The target is the bacteriophage SP-beta YorD domain-containing protein from Schleiferilactobacillus harbinensis.

Target sequence: MADNELKKVYRTYQTIRPDGTYFALMYWPPDVEVVHPYTTDPIPDELKAKLPFYDWSQLKWIDGSADTLKLQLSQLAAGLKSTGQTAATANTTATDAKTAAEGASSQAEQLQAALLEISDLVLSSTIAKDDTNPVEGGTK

Starting minibinder sequence: GALEFVRAAYEGANEEESTRNTNELFNGTALQFARIEDREERRRFAEEAAAIYEYMVDELPDLIPPAELRAVRPFLRYFRREAQ

Predicted complex (target, then binder):
């Protein structure tokens, strides 16, 4: 077949296109030089049912499936999260201990104050604290 | 003419649209040219295609992404040769 035959050319993309692929197939005259980011490398049969992605560092098609990329990102994120969680857990533990100590001290002072009042004792601990709209939470 | 339509397609186009336009020209000119059997009609088509690609290189280079522009030059050379 002679002068009118065309060759397959793939324009490769590094970001997924709206049609869900990493390439655009087109047909060029055989004599037109193909340069980056275009390739004539055929998509291997084993990748045709997957998500072919052209890796220019390897000069070949690879599987660019979201599951593969997600797995790699998840493993990286888990490592980063684990490091961050260890640091955050240490800080939270220290803060919780401080808050608990401060709360216990405050309760002791309130109990002492209530005992000293002597009269209607415990009622003073609720000293119209409910003076605003106490029932609003109870109505809805 | 054809050059006016080409300019209109690129004016105001974003990078993705300019990429698509250029690839559509590559694919469309190649496919249409391959269907022409008459030698004189092939020559006239090649003249028009070369004029389009020359215009893109000379007048629209800032509107075409560098990657596509690099591929325009081999297409221009090809159609110039076919227009001989």
């Amino acid at each position: 077949m002679a002068d009118n035959e065309l060759k397959k050319v793939y324009r490769t993309y590094q970001t997924i296109r709206p049609d869900g692929t990493y390439f655009a197939l087109m047909y060029w005259p055989p004599d037109v030089e193909v340069v980056h980011p275009y390739t004539t490398d055929p998509i291997p049969d084993e990748l045709k049912a997957k998500l072919p992605f052209y890796d220019w560092s390897q000069l070949k098609w690879i599987d660019g499936s979201a599951d593969t990329l997600k797995l790699q990102l998840s493993q990286l994120a888990a490592g980063l999260k684990s490091t961050g969680q260890t640091a955050a857990t240490a800080n939270t533990t220290a803060t919780d201990a401080k808050t608990a100590a401060e709360g216990a001290s405050s309760q002791a002072e309130q109990l002492q104050a209530a005992l000293l009042e002597i009269s209607d004792l415990v009622l003073s601990s609720t000293i119209a604290k409910d003076d605003t709209n106490p029932v609003e939470g109870g109505t809805k | 003419g054809a050059l006016e339509f080409v300019r209109a397609a690129y004016e105001g186009a974003n990078e993705e649209e300019s990429t698509r336009n250029t690839n559509e020209l590559f694919n469309g000119t190649a496919l249409q040219f391959a269907r022409i059997e008459d030698r004189e009609e092939r020559r006239r088509f090649a003249e028009e295609a070369a004029a389009i690609y020359e215009y893109m290189v000379d007048e629209l280079p800032d509107l075409i992404p560098p990657a596509e522009l690099r591929a325009v030059r081999p297409f221009l050379r090809y159609f110039r040769r076919e227009a001989q």

All structures and binding effects described here are computed by a model rather than measured.

Giving the starting binder, the first reference, aspartate in place of Asn23, arginine in place of Leu31, leucine in place of Phe75 and lysine in place of Arg77 should make binding weaker. Arg31 gains a salt bridge to the target's Asp3, but Lys77 gives up one to its Glu33. Asp23 stops packing against the target's Tyr38, and Leu75 loses its Pro29. These losses may outweigh the gain.

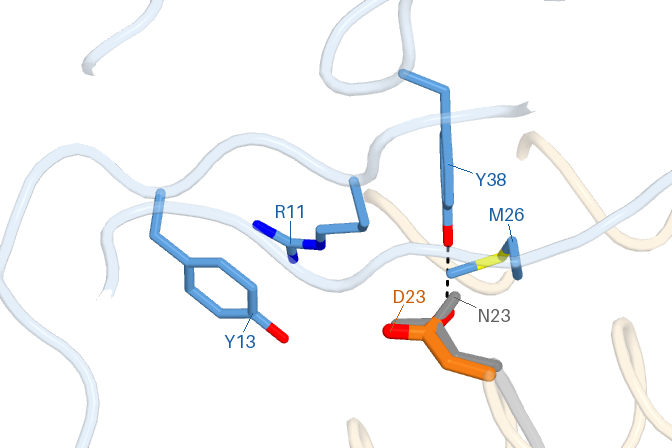
Aspartate in place of Asn23 near target Arg11, Tyr13, Met26 and Tyr38, with the old side chain gray, the new one orange and target residues blue. These views use one predicted model apiece and draw its polar contacts as dashes; the text counts only contacts that most of the models share.

With tryptophan in place of Phe26, methionine in place of Asn27, valine in place of Ala34 and aspartate in place of Arg77, the binder is predicted to bind far less tightly. The model finds no reliable placement, so only the old contacts offer clues. Phe26 lies against the target's Trp28 and Tyr38, where more bulk may not fit. Methionine cannot reproduce Asn27's hydrogen bond to the target backbone, and Asp77 could repel target Glu33.

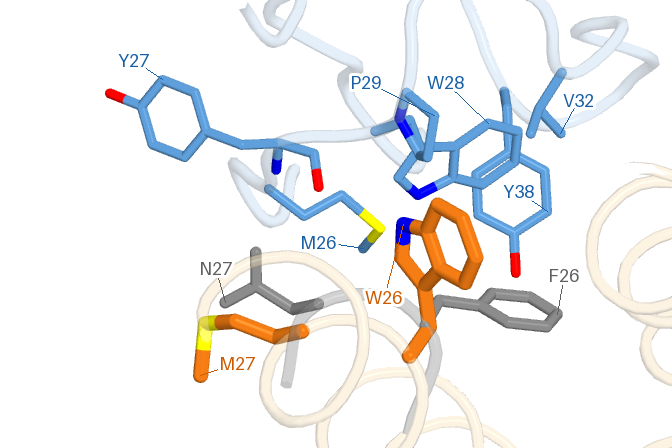
Tryptophan in place of Phe26 and methionine in place of Asn27, overlaid on the reference pose near target Met26, Tyr27 and Trp28.

The next variant carries threonine in place of Asn23, tyrosine in place of Phe26, arginine in place of Ala67 and lysine in place of Arg70. Predicted affinity worsens greatly. Tyr26 preserves the aromatic packing, but Thr23 loses the hydrogen bond to target Tyr38, and Lys70 the one to the backbone of target His36. Arg67 rests on His36 instead of Pro37. The polar losses are plausible causes, though neither is isolated.

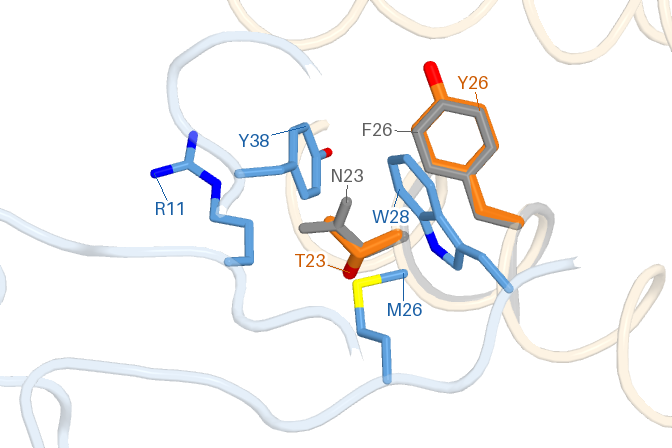
Threonine in place of Asn23 and tyrosine in place of Phe26, near target Met26, Trp28 and Tyr38.

With alanine introduced in place of Arg81, computed affinity holds about steady. This helix 4 arginine only grazes the target's Asp31, so removing it apparently costs little. The reference is retained.

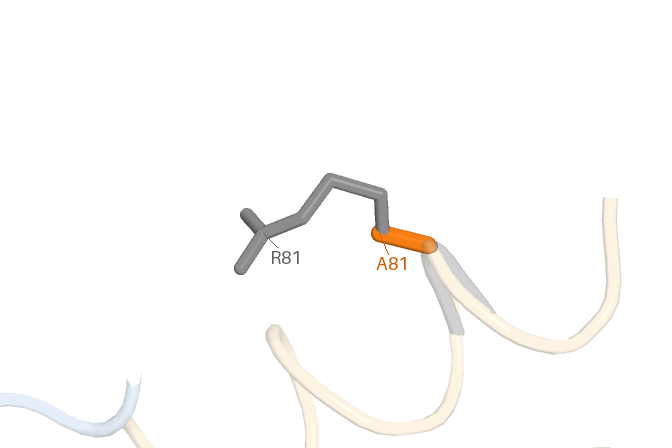
Alanine in place of Arg81, with no target residue close enough to draw.

As for proline in place of Asp62, predicted binding stays about where it was. Neither residue makes a lasting contact from this helix 3 position. Packing shifts around the binder's Phe26 and Asn27 without evident benefit, and the replacement is not kept.

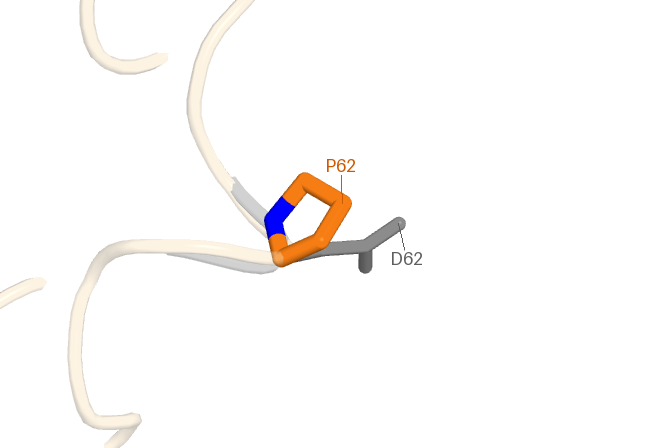
Proline in place of Asp62, with no target residue within drawing range.

Combining glycine in place of Ala67, tryptophan in place of Phe75, valine in place of Tyr78 and methionine in place of Arg81 should make binding much weaker. No dependable complex emerges. In the reference, Phe75 and Tyr78 together cover the target's Pro29 and Val32. Enlarging one ring and removing the other may spoil that fit, while glycine tends to destabilize a helix.

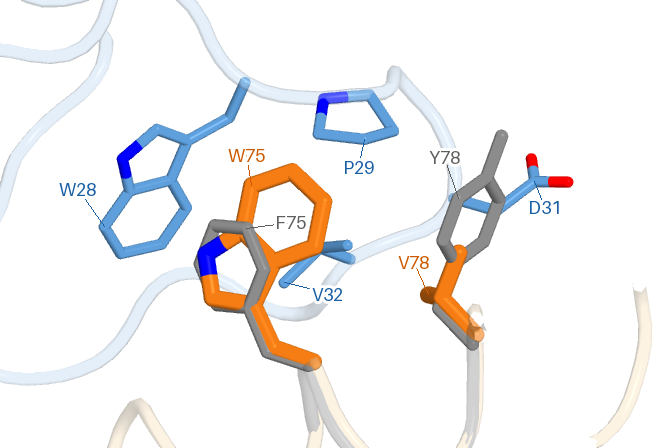
Tryptophan in place of Phe75 and valine in place of Tyr78, overlaid on the reference pose near target Trp28, Pro29, Asp31 and Val32.

With lysine in place of Ala30, serine in place of Leu31, leucine in place of Arg70 and glutamate in place of Ala71, the modelled binder holds the target far less tightly. Its position is again uncertain. Ala30 sits against the target's Trp28 and Pro29, and Ala71 against its Tyr38. Long, charged side chains probably suit these close nonpolar contacts poorly.

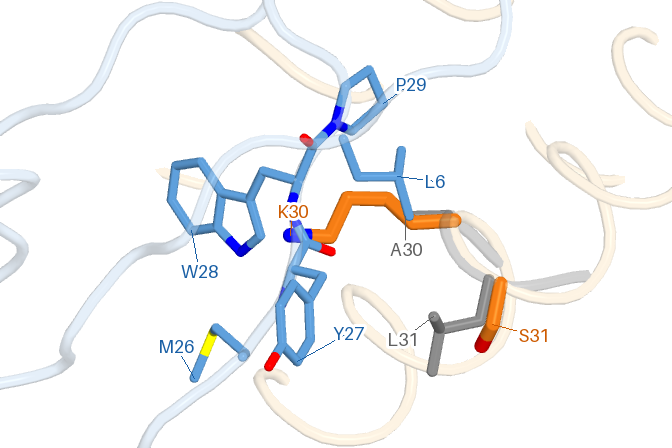
Lysine in place of Ala30 and serine in place of Leu31, overlaid on the reference pose near target Leu6, Trp28 and Pro29.

Another variant has lysine in place of Arg81. Predicted affinity is essentially maintained. Lysine keeps the charge but has no lasting contact with the target. Like alanine, it suggests that this position contributes little, and the reference is unchanged.

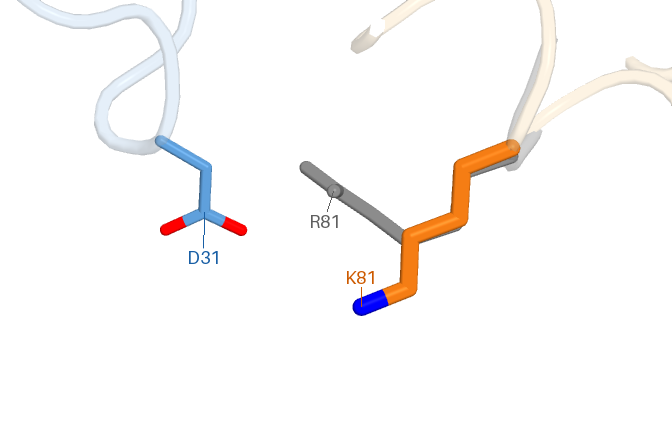
Lysine in place of Arg81, near target Asp31.

With serine in place of Gly1, histidine in place of Phe5, phenylalanine in place of Glu24 and aspartate in place of Glu68, computed affinity rises. The binder now engages an additional surface, a helical stretch of the target. His5 hydrogen-bonds to Gln110 and Glu117 there and packs against Ala113 and Ala114, while the backbone of Ser1 also bonds to Glu117. Phe24 meets the target's Leu111, Gln112 and Leu115, a largely nonpolar patch that should suit a ring better than a carboxylate. None of these three binder positions previously held a stable contact. Asp68 keeps the salt bridge to target Arg11 but drops the hydrogen bond to Tyr38. The broader interface probably explains the gain, although no single replacement can claim it. This variant becomes the reference.

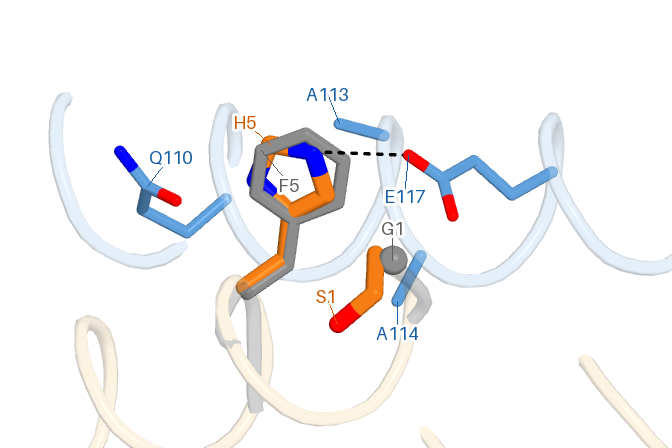
Histidine in place of Phe5 and serine in place of Gly1, near target Gln110, Ala113, Ala114 and Glu117.

When it comes to glutamate in place of Arg20, leucine in place of Phe24, glutamine in place of Phe26 and glutamate in place of Asp68, predicted binding gets much worse. Gln26 loses the target's Trp28 and Tyr38, and Leu24 its Gln112 and Leu115. Glu20 trades a hydrogen bond to target Gln107 for a salt bridge to Arg17, and Glu68 regains Tyr38. These polar contacts seem unable to compensate for the missing aromatic packing.

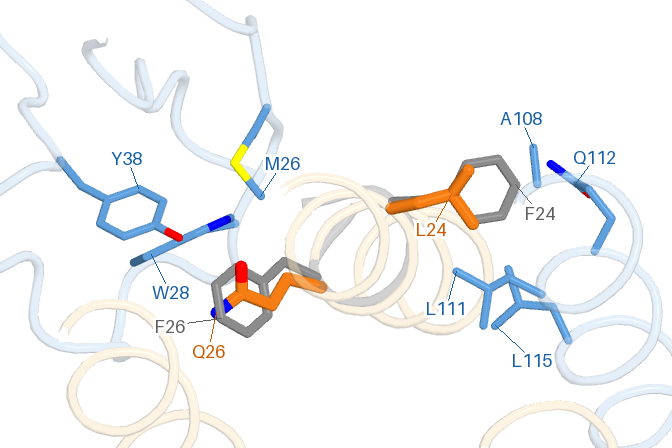
Glutamine in place of Phe26 and leucine in place of Phe24, near target Trp28, Tyr38, Leu111 and Leu115.

Adding leucine in place of Asn27, isoleucine in place of Leu31, lysine in place of Arg44 and glycine in place of Ala49 should weaken binding greatly. Leu27 cannot hydrogen-bond to the backbone of target Tyr27, and Lys44 packs on target Val122 instead of bonding to Ser125. Ile31 only brushes the target's Leu6. Glycine may also loosen the binder's helix 3.

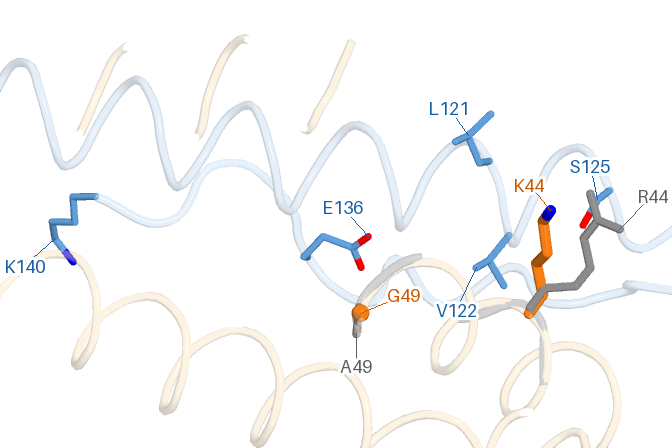
Lysine in place of Arg44 and glycine in place of Ala49, near target Leu121, Val122 and Ser125.

With glutamine in place of His5, tyrosine in place of Asn21, arginine in place of Glu41 and glutamine in place of Arg44, the binder is expected to bind less tightly. Gln5 bonds to the backbone of target Ala114 but loses the hydrogen bonds to Gln110 and Glu117. Arg41 and Gln44 relinquish those to the target's Thr126 and Ser125. New bonds to target Gln107, including one from Tyr21, apparently do not make up the difference.

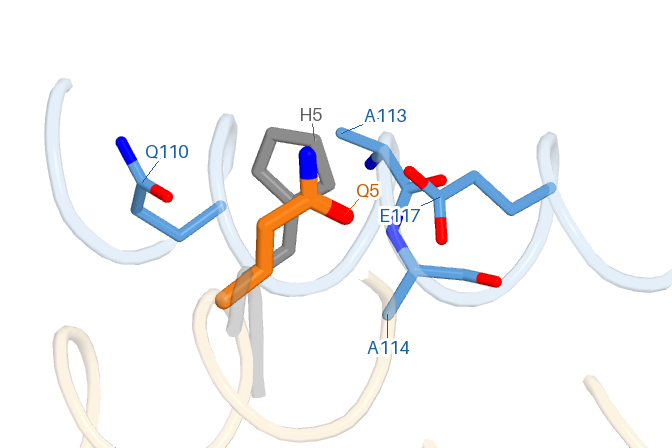
Glutamine in place of His5, near target Gln110, Ala113, Ala114 and Glu117.

The following variant has only leucine in place of Phe75. Predicted affinity worsens. Leucine still touches the target's Trp28, Pro29 and Val32, but the neighbouring binder residues Pro74 and Arg77 lose contact with target Glu33. The larger, flat ring may fill this site better and help seat helix 4.

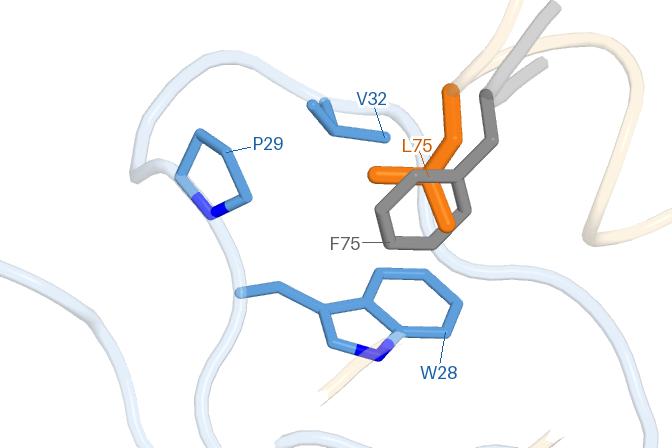
Leucine in place of Phe75, near target Trp28, Pro29 and Val32.

With leucine in place of Gln32, serine in place of Asp38, arginine in place of Glu40 and glutamate in place of Asp68, computed affinity falls. Leu32 exchanges a hydrogen bond to target Ser119 for packing on Leu115, while positions 38 and 40 hardly engage the target. Glu68 reaches target Tyr38, but the binder's Thr19 and Asn23 lose contacts around the target's Arg11 and Tyr13. The lost polar contacts may be responsible.

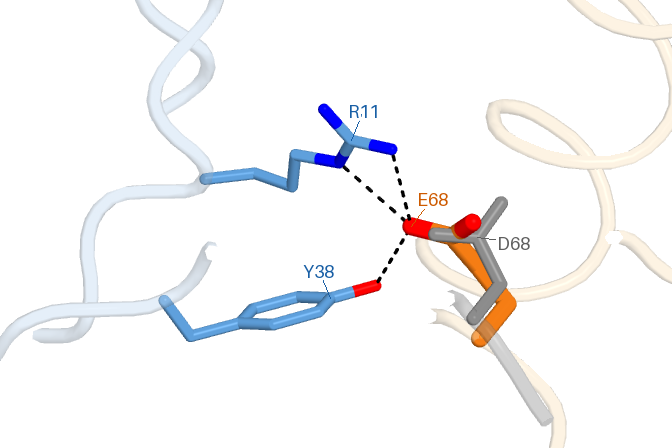
Glutamate in place of Asp68, near target Arg11 and Tyr38.

As for methionine in place of Glu41, predicted binding stays roughly the same. Methionine preserves packing on the target's Val122 and Thr126 without the hydrogen bond to Thr126, so that bond appears dispensable. The reference keeps glutamate.

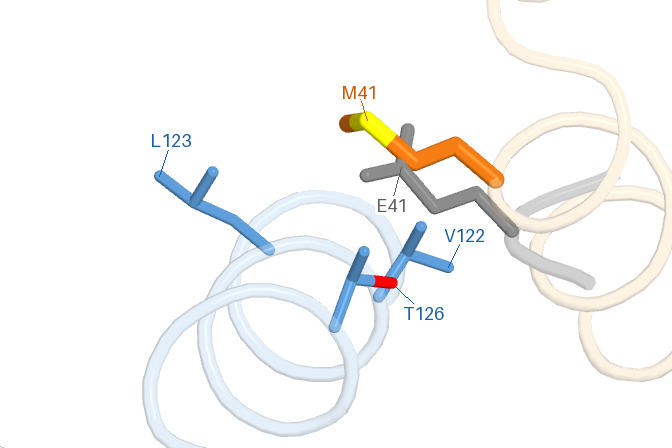
Methionine in place of Glu41, near target Val122, Leu123 and Thr126.

Introducing valine in place of His5, arginine in place of Ala30, tyrosine in place of Arg44 and arginine in place of Asp68 should make binding far weaker. The model cannot place this variant with confidence. Valine lacks histidine's hydrogen-bonding groups, Arg30 may crowd the target's Trp28, and Arg68 would face target Arg11 with a like charge.

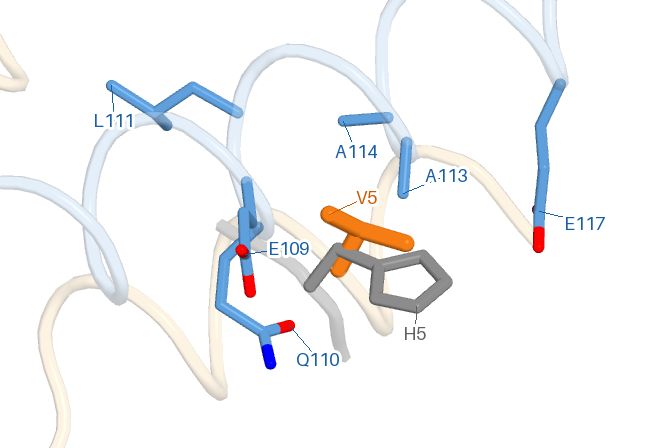
Valine in place of His5, overlaid on the reference pose near target Gln110, Ala114 and Glu117.

With glutamine in place of Ala30, glycine in place of Glu47, histidine in place of Phe75 and valine in place of Tyr78, the modelled binder attaches much less tightly. No trustworthy arrangement results. Positions 30, 75 and 78 all pack on the target's Pro29 in the reference, so a disturbance of this shared nonpolar patch is a likely cause.

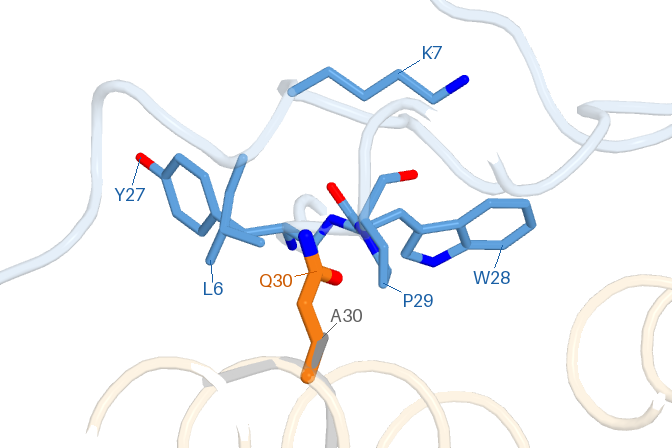
Glutamine in place of Ala30, overlaid on the reference pose near target Tyr27, Trp28 and Pro29.

A further variant carries only valine in place of Phe75. Predicted affinity worsens sharply, and the binder has no well-defined position. Valine is shorter than leucine and less suited to a helix, and it probably cannot span the target's Trp28, Pro29 and Val32. The two single replacements suggest that the penalty grows as this side chain shrinks.

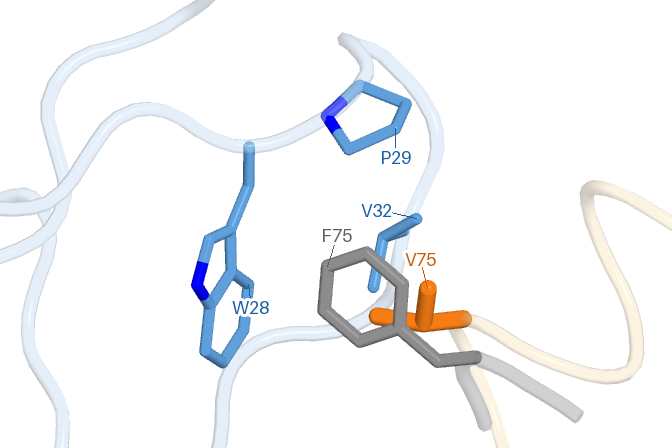
Valine in place of Phe75, overlaid on the reference pose near target Trp28, Pro29 and Val32.

With asparagine introduced in place of Pro74, computed affinity rises. Proline merely packs against the target's Glu33, whereas asparagine hydrogen-bonds to its backbone. The binder's Asp68 also gains a hydrogen bond to target Tyr38, and Arg70 packs on target Val35. The new backbone bond, perhaps with a more regular helix 4, plausibly accounts for the improvement, and the replacement is kept.

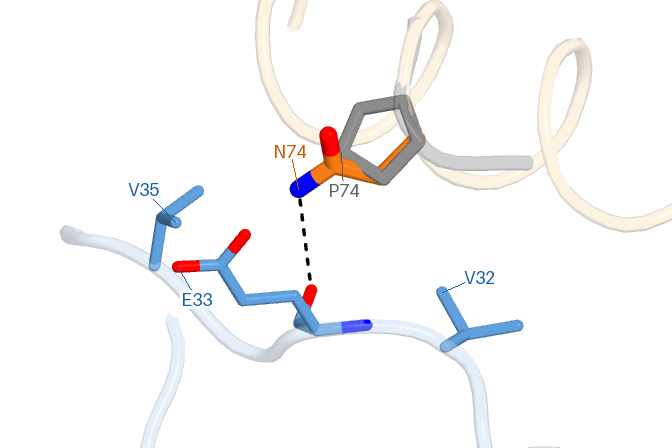
Asparagine in place of Pro74, near target Val32, Glu33 and Val35.

This last variant is the best overall, carrying Ser1, His5, Phe24, Asp68 and Asn74. It has a confidently modelled interface and is predicted to bind far better than the starting design.

Final sequence: SALEHVRAAYEGANEEESTRNTNFLFNGTALQFARIEDREERRRFAEEAAAIYEYMVDELPDLIPPADLRAVRNFLRYFRREAQ

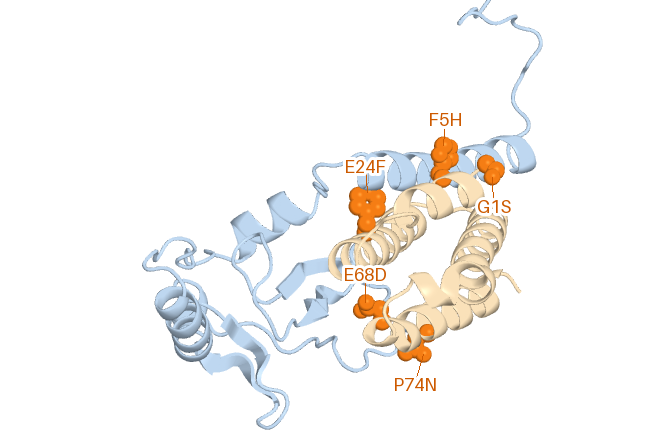
The whole final complex, with the target pale blue, the binder pale orange and side chains that differ from the start as orange spheres.

The predictions favor a binder that covers two target surfaces. On the first, formed by Met26, Trp28, Pro29, Val32 and Tyr38, they favor aromatic binder residues at 26, 75 and 78 and small ones at 30 and 71. Only the preference for phenylalanine at 75 is tested in isolation. Around this core, they favor asparagines at 27 and 74 to bond to the target backbone, another at 23 to bond to its Tyr38, and an acidic residue at 68 facing its Arg11.

On the second surface, the target's helical stretch from Gln107 to Thr126, they favor histidine at binder position 5, phenylalanine at 24, and hydrogen bonds from Gln32 and Arg44. Positions 41, 62 and 81 tolerate the single replacements tried. The predictions argue against shrinking the interface aromatics, putting long side chains where alanine fits closely, reversing the charge at 68, or giving up several hydrogen bonds at once.